# Reading the interface between a minibinder and a bacterial toxin

The starting design is an 85-residue minibinder that lays its third and fourth helices against a largely helical face of a bacterial toxin.

Target sequence: MSPPAYRLTKAAEDDLARLYEWGIDHFGAEAADIYYDRMITRLESIAEEPMLWQSVDHIRPGYRRSVLKAHSIYYQIAAEHVLIVRILSRENPATSLPDAD

Starting binder: MKALNALKKELRNEKEVSDIISKYSLATSFKVMKKMVHSDKKKVEELVKTGLVTDEDKEELKELVKARTKVMVRLKIAVKNSENQ

Backbone model:
């Protein structure tokens, strides 16, 4: 049985737009496209194997984290999907996460 | 000043974005929006290089581009979902 699909919060969509634009500004459009595609592939991997990545209950109960390069993907496993809550640069502390649930 | 106002008007054109999405398939809409966002960012960069825009105008331009980038982001996700059917 396939794992549930993923959904992004509005904040996570904003995070994606920000990292894409930052990539264009600093590395150019081609590199930004490659990194963005890798990020989408990682989100799909998280949805397919949500237990593969580490729990970060010590940061915020109910969260898991997957690291891709300079970004941390914070997500929760819900009943029908994986919820991608934030995609933060490594310099954004986990205190920016909303409470689980 | 005229260039700044013209660019803001262009970036606020929500009808252009909705027309793209309604006219084309998901995959084509994504490619068109990606090209548009790249062009938007170049136009903003060129205007900012003149030194004639305030920091406030620069931030407004960035937010206007981000709104269109969010459409592109959603389209890419939708394309991937349709491919996984």
């Amino acid at each position: 049985m396939s794992p549930p699909a993923y959904r992004l919060t509005k904040a996570a969509e904003d995070d994606l737009a920000r990292l894409y634009e930052w990539g264009i500004d600093h590395f150019g459009a081609e590199a930004a496209d490659i990194y963005y595609d890798r990020m989408i592939t990682r989100l799909e991997s998280i949805a397919e194997e949500p237990m593969l990545w580490q729990s970060v209950d010590h940061i915020r109960p109910g969260y898991r984290r997957s690291v891709l390069k300079a970004h941390s993907i914070y997500y929760q496993i819900a009943a029908e999907h994986v919820l991608i809550v934030r995609i933060l640069s490594r310099e954004n502390p986990a205190t920016s996460l909303p409470d689980a649930d | 000043m005229k260039a700044l106002n013209a660019l803001k008007k262009e970036l606020r054109n929500e009808k252009e974005v909705s027309d793209i999405i309604s006219k084309y398939s998901l995959a084509t809409s994504f490619k068109v929006m990606k090209k548009m966002v790249h062009s938007d960012k170049k136009k903003v960069e060129e205007l900012v290089k003149t030194g004639l825009v305030t920091d406030e105008d620069k931030e407004e331009l960035k937010e206007l581009v981000k709104a269109r980038t969010k459409v592109m982001v959603r389209l890419k996700i939708a394309v991937k979902n349709s491919e996984n059917q």

The target face mixes acidic side chains with nonpolar and aromatic ones. From binder helix 3, K34 and K41 form salt bridges with target D33 and D25, while H38 hydrogen bonds to target Y20. Along helix 4, binder M72, V73 and I77 cover target Y20, L16, Y36 and L8, flanked by more salt bridges. All the complexes here are computed models, so every binding outcome is a prediction rather than a measurement.

Each mutant is built on, and compared with, the best design so far, called the template. Mutations always refer to the binder.

## Around target Y20, D33 and Y36

The first mutation is K34R, on helix 3, where the lysine lies against target D33 and pairs with its charge. The binder with K34R is predicted to be a far stronger hit than the template. Oddly, the arginine only grazes target Y20 and D33, and the salt bridge is gone, so the contacts don't explain the gain. K34R is carried forward.

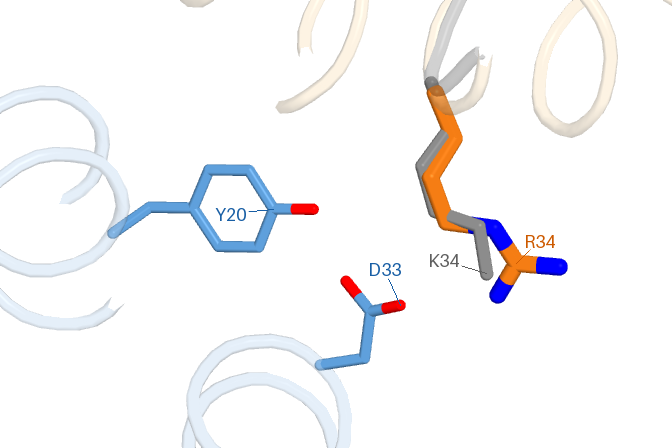
K34R near target Y20 and D33, with the old side chain in gray, the new one in orange and target residues in blue. Dashes in these pictures mark polar contacts in a single prediction; the text follows the consensus of the predictions, so the two can differ.

On helix 4, V73I enlarges a valine that sits against target L16, A17 and Y36, with a backbone hydrogen bond to Y36. In the model, this mutation strongly disfavors binding. Isoleucine keeps the same neighbors, but that hydrogen bond disappears, as does the backbone bond between binder K66 and target E21. The extra carbon probably disturbs how closely the helix sits. V73 stays.

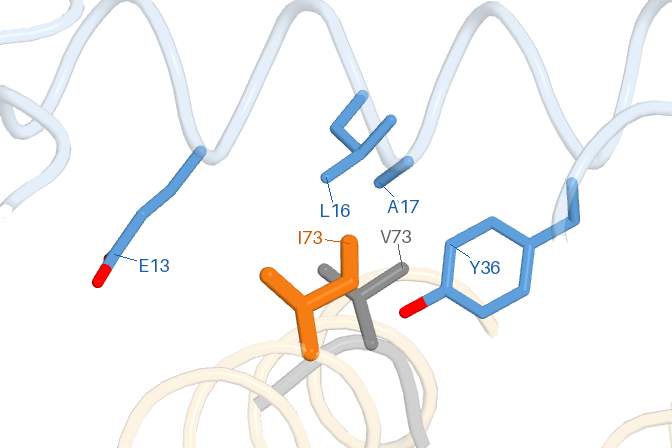
V73I among target E13, L16, A17 and Y36.

H38T replaces the helix 3 histidine, which in this template hydrogen bonds to target Y20 and D33 and rests on A29. In silico, it should lower affinity sharply. Threonine hardly reaches target A29, and the binder shifts, with its R34 now pairing with target D33. The short side chain seems unable to span the histidine's partners, and the mutant is dropped.

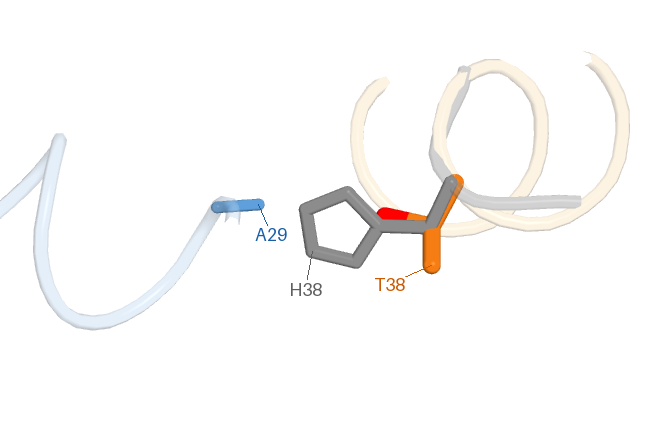
H38T near target A29, with the old binder laid onto the new pose.

V73L tries leucine in place of the valine nestled against target L16, A17 and Y36. What it does, basically, is greatly reduce predicted binding. Leucine keeps the local contacts and adds target Y20, but elsewhere binder H38 loses its hydrogen bond to target D33, and binder K41 and K66 lose contacts with target E21. Making room for more bulk here likely costs fit elsewhere, and the template keeps valine.

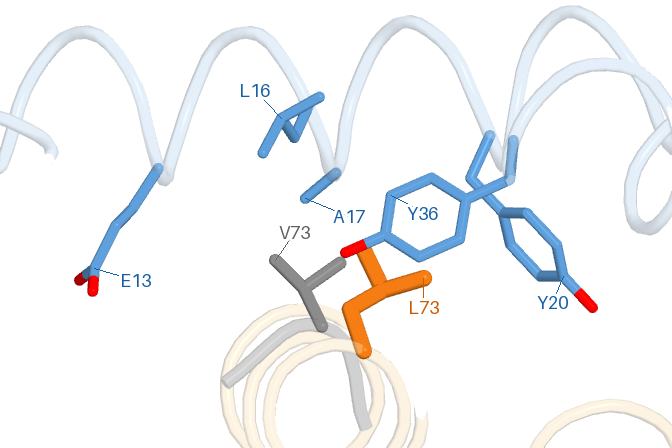
V73L with target E13, L16, A17, Y20 and Y36.

H38K puts a flexible, positive side chain where the histidine links target Y20 and D33. For this variant, the interface is predicted to bind far worse. The binder cannot be placed reliably, so there are no new contacts to read. Presumably a charge near target D33 is a poor substitute for a ring that can both donate and accept hydrogen bonds. H38 remains.

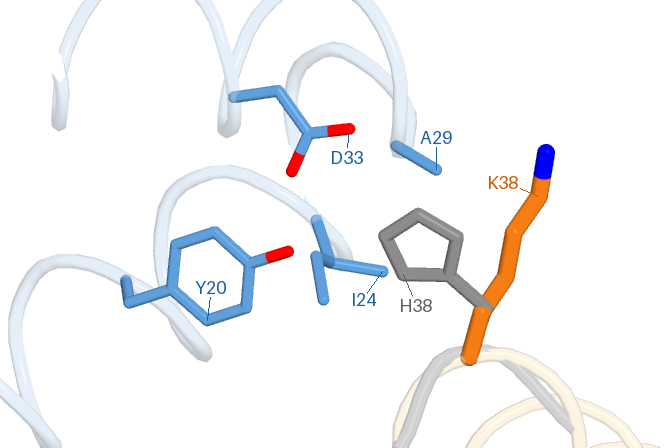
H38K laid onto the earlier design's pose, with target Y20, I24, A29 and D33.

## Helix 4 beside the acidic residues

V65R changes a valine that only brushes target E21. The mutant comes out as a comparable predicted hit to the template. Arginine forms salt bridges with target E21 and D25, but binder K41 loses its packing against E21, and some helix 4 packing is rearranged. The gains and losses may cancel, and exposed salt bridges often add little because water competes for both partners. It is not kept.

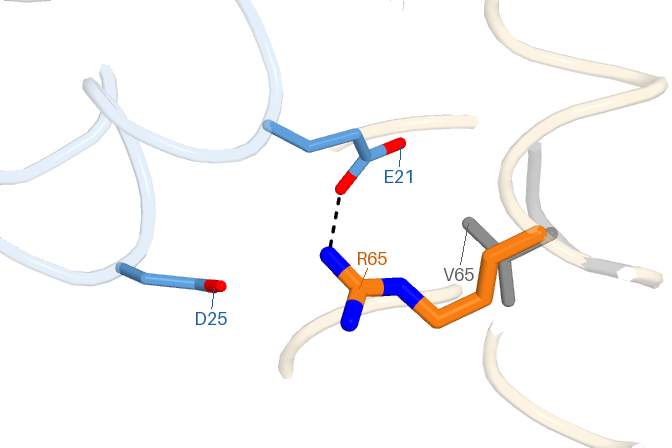
V65R beside target E21 and D25.

K76L removes a lysine that leans on target Y36 and forms a salt bridge with D37. This mutation is computed to disfavor binding heavily, and no dependable arrangement of the complex emerges. Leucine cannot keep the salt bridge and also has a different shape, so this mutant alone cannot show that charge is the cause. The template is unchanged.

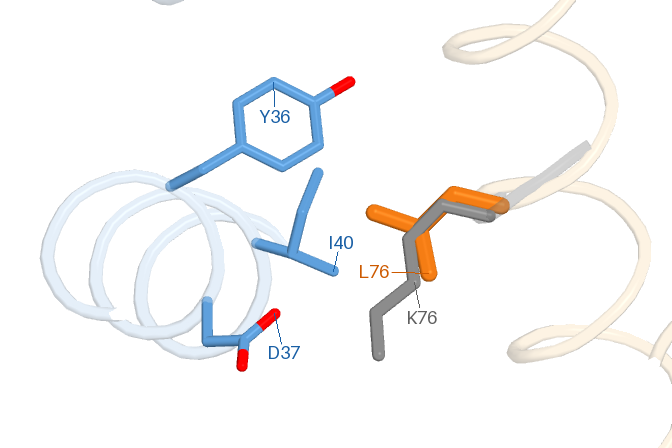
K76L with target Y36, D37 and I40.

## The target strand at L8

I77R brings a charge to the helix 4 position where isoleucine meets target L8. In silico, it should lower affinity by a wide margin. The model gives no trustworthy placement for the binder. A likely reason is that arginine pays a steep price for shedding water beside a nonpolar patch. It is set aside.

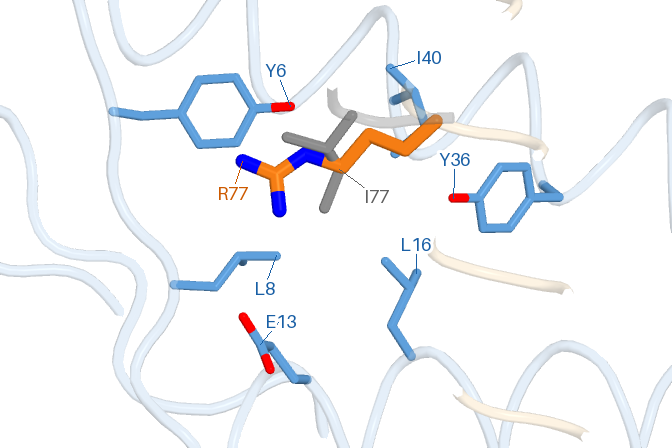
I77R with target Y6, L8, E13, L16, Y36 and I40.

I77F offers target L8 an aromatic ring instead of that same isoleucine. Basically, it cuts predicted binding severely, again leaving the binding geometry uncertain. Since phenylalanine is nonpolar too, the site appears to care about size and shape as well as hydrophobicity. I77 stays.

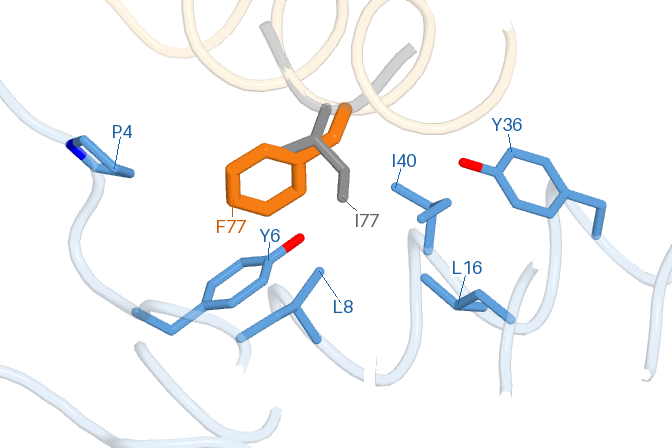
I77F with target P4, Y6, L8, L16, Y36 and I40.

## Helix 3 near target I24

K41R alters a lysine whose chain lies across target E21 and I24 and whose tip pairs with D25. For this variant, the interface is expected to bind much worse. No convincing pose is available to show why. The charge is preserved, so the broader guanidinium group may simply fit poorly here. Lysine is retained.

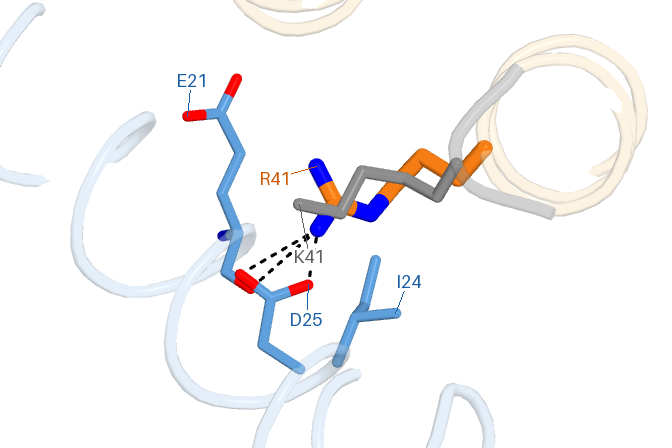
K41R beside target E21, I24 and D25.

H38Q exchanges the histidine bonded to target Y20 and D33 for another side chain that can donate and accept hydrogen bonds. The binder with H38Q is a far weaker predicted hit than the template, and its position on the target is unresolved. Taken with threonine and lysine, this suggests that the ring's particular geometry matters. The histidine stays.

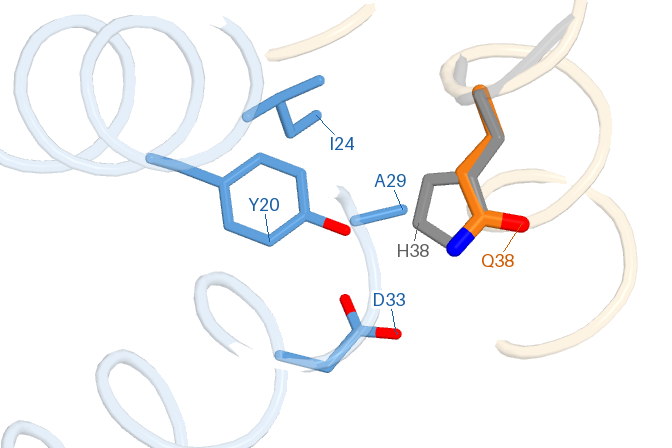
H38Q laid onto the earlier design's pose, with target Y20, I24, A29 and D33.

## The target helix from D14 to E21

K66H changes a helix 4 lysine that has a salt bridge with target D14 and a backbone hydrogen bond to E21, and sits near the target's positive R18. In the model, this mutation favors binding. Histidine hydrogen bonds to target D14 and E21 and settles against A17, R18 and E21. A mostly neutral ring probably eases the repulsion while still engaging both acids. K66H joins K34R in the template.

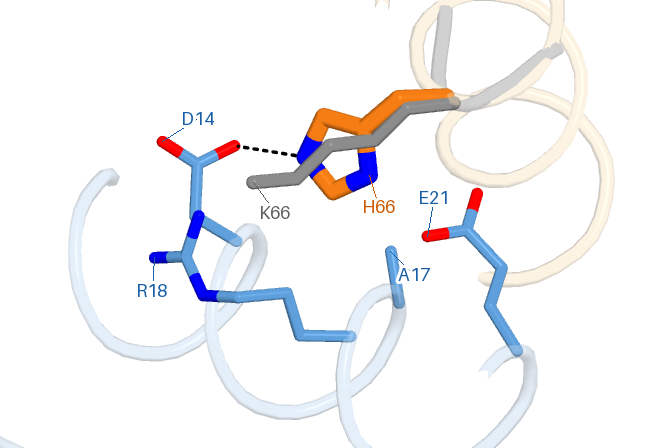
K66H with target D14, A17, R18 and E21.

## The rim near target Y36 and E13

F30E puts an acid on helix 3 in place of a phenylalanine with no consistent target contact. In silico, it should raise affinity. The glutamate only skims target Y36, but binder R34 now packs against that tyrosine and forms salt bridges with target D33 and D37, while binder V73 loses its backbone hydrogen bond. The benefit looks indirect: E30, a helical turn from R34, may help orient the arginine. F30E is carried forward.

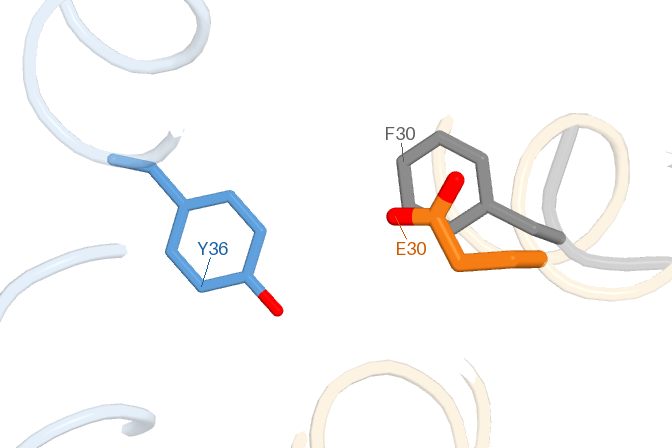
F30E near target Y36.

R74V shortens a helix 4 arginine that rests against target E13, without a salt bridge in this template. What it does, basically, is leave predicted binding as it was. Valine scarcely reaches E13, while binder K70 picks up a salt bridge with target D14. Either the arginine contributes little or nearby adjustments cover its loss. The template keeps R74.

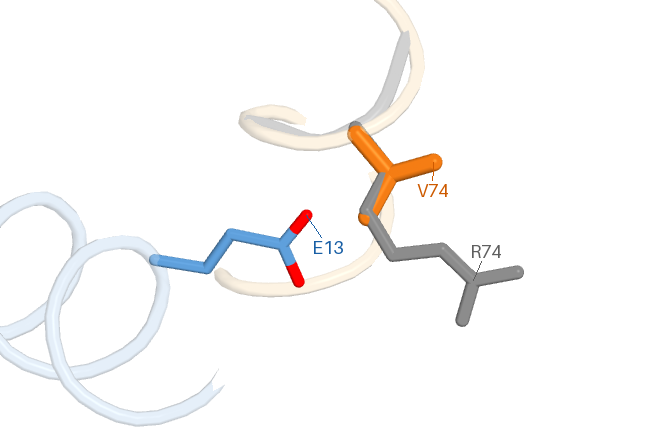
R74V beside target E13.

K76I replaces the lysine that now lies on target Y36 and I40 and pairs with D37. For this variant, the modeled interface binds about the same. Isoleucine preserves the packing without the salt bridge, so the charge seems dispensable here. The contrast with K76L could reflect side-chain shape or the newer template, in which binder R34 also pairs with target D37. K76I is not adopted.

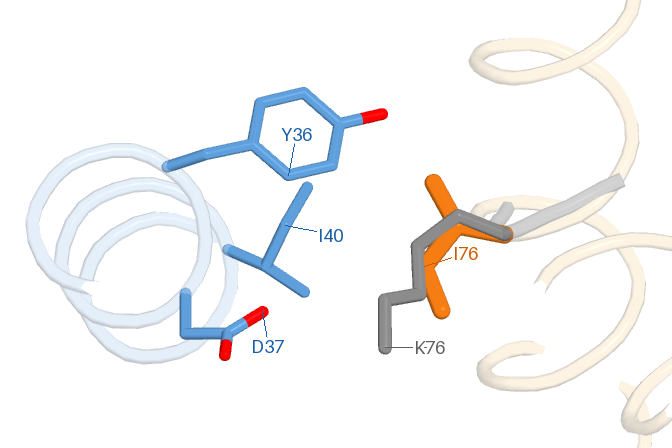
K76I with target Y36, D37 and I40.

## Along the target helix from E13 to Y20

K70G strips the side chain from a helix 4 lysine in light contact with target D14 and A17. The resulting binder is a comparable predicted hit to the template. Glycine stays just within reach of A17, and binder H38 and T69 gain packing against target Y20. The lysine apparently adds little, though glycine generally costs a helix some stability. K70 stays.

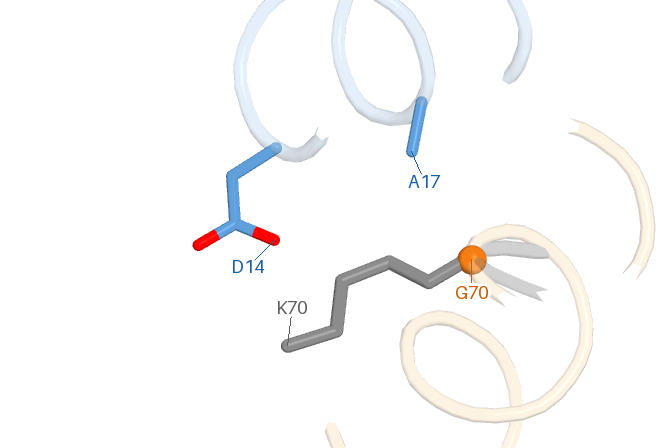
K70G near target D14 and A17.

R74Y places an aromatic ring where the arginine meets target E13. This mutation has an essentially neutral influence on computed binding. Tyrosine makes no lasting contact with the target, which, together with the valine result, suggests that position 74 carries little of the interface. It is not carried forward.

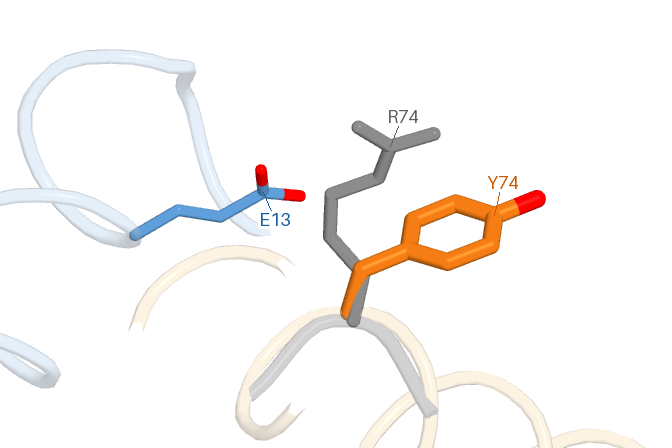
R74Y beside target E13.

V37I adds a carbon to a helix 3 valine that sits against target Y20. In silico, it should not appreciably alter affinity. Isoleucine rests on the same tyrosine, so there seems to be room for the extra bulk but little reward. The valine is kept.

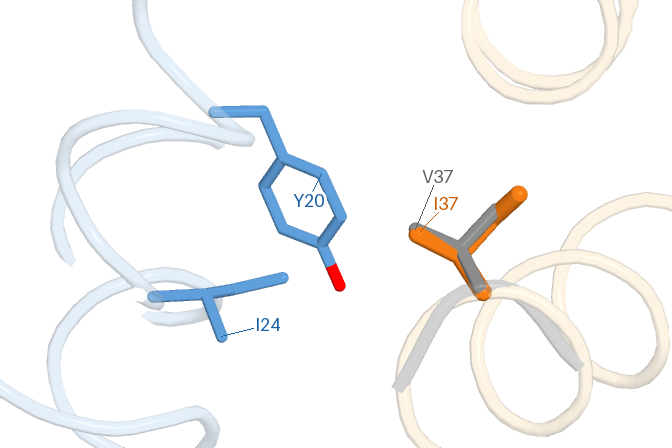
V37I with target Y20 and I24.

## The whole interface

The best design combines K34R, K66H and F30E. It is predicted to bind far better than the start, and its interface is modeled with confidence.

Final binder: MKALNALKKELRNEKEVSDIISKYSLATSEKVMRKMVHSDKKKVEELVKTGLVTDEDKEELKELVHARTKVMVRLKIAVKNSENQ

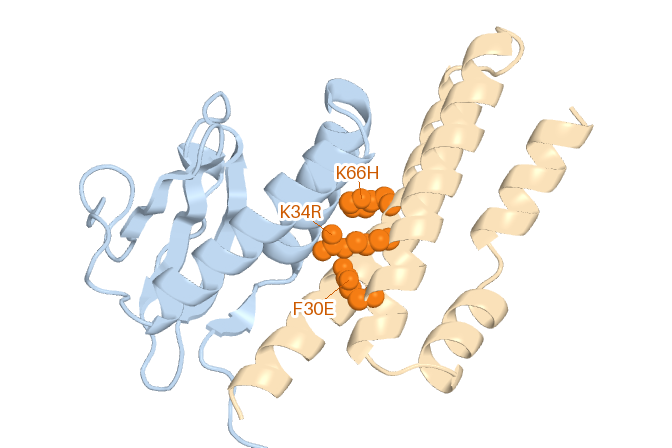
The final complex, with the target in pale blue, the binder in pale orange and the side chains from F30E, K34R and K66H as orange spheres.

On binder helix 3, the predictions favor specific polar side chains: arginine at 34 for target D33 and D37, apparently supported by glutamate at 30, histidine at 38 between target Y20 and D33, and lysine at 41 reaching across target I24 to D25. On helix 4, they favor histidine at 66, where the target's R18 lies between acids, a small valine at 73 against target L16, A17 and Y36, and isoleucine at 77 against target Y6 and L8. Binder position 76 covers target Y36 and I40 with either lysine or isoleucine, although leucine fares badly in an earlier template.

Binder T69, M72 and K80 also sit in the interface, but their preferences are untested. Positions 37, 65, 70 and 74 tolerate the substitutions tried without a predicted gain. The models argue against extra bulk at 73, arginine or phenylalanine at 77, arginine at 41 and giving up the histidine at 38. Acidic as this target face is, the predictions favor side chains that fit their site over simply adding positive charge.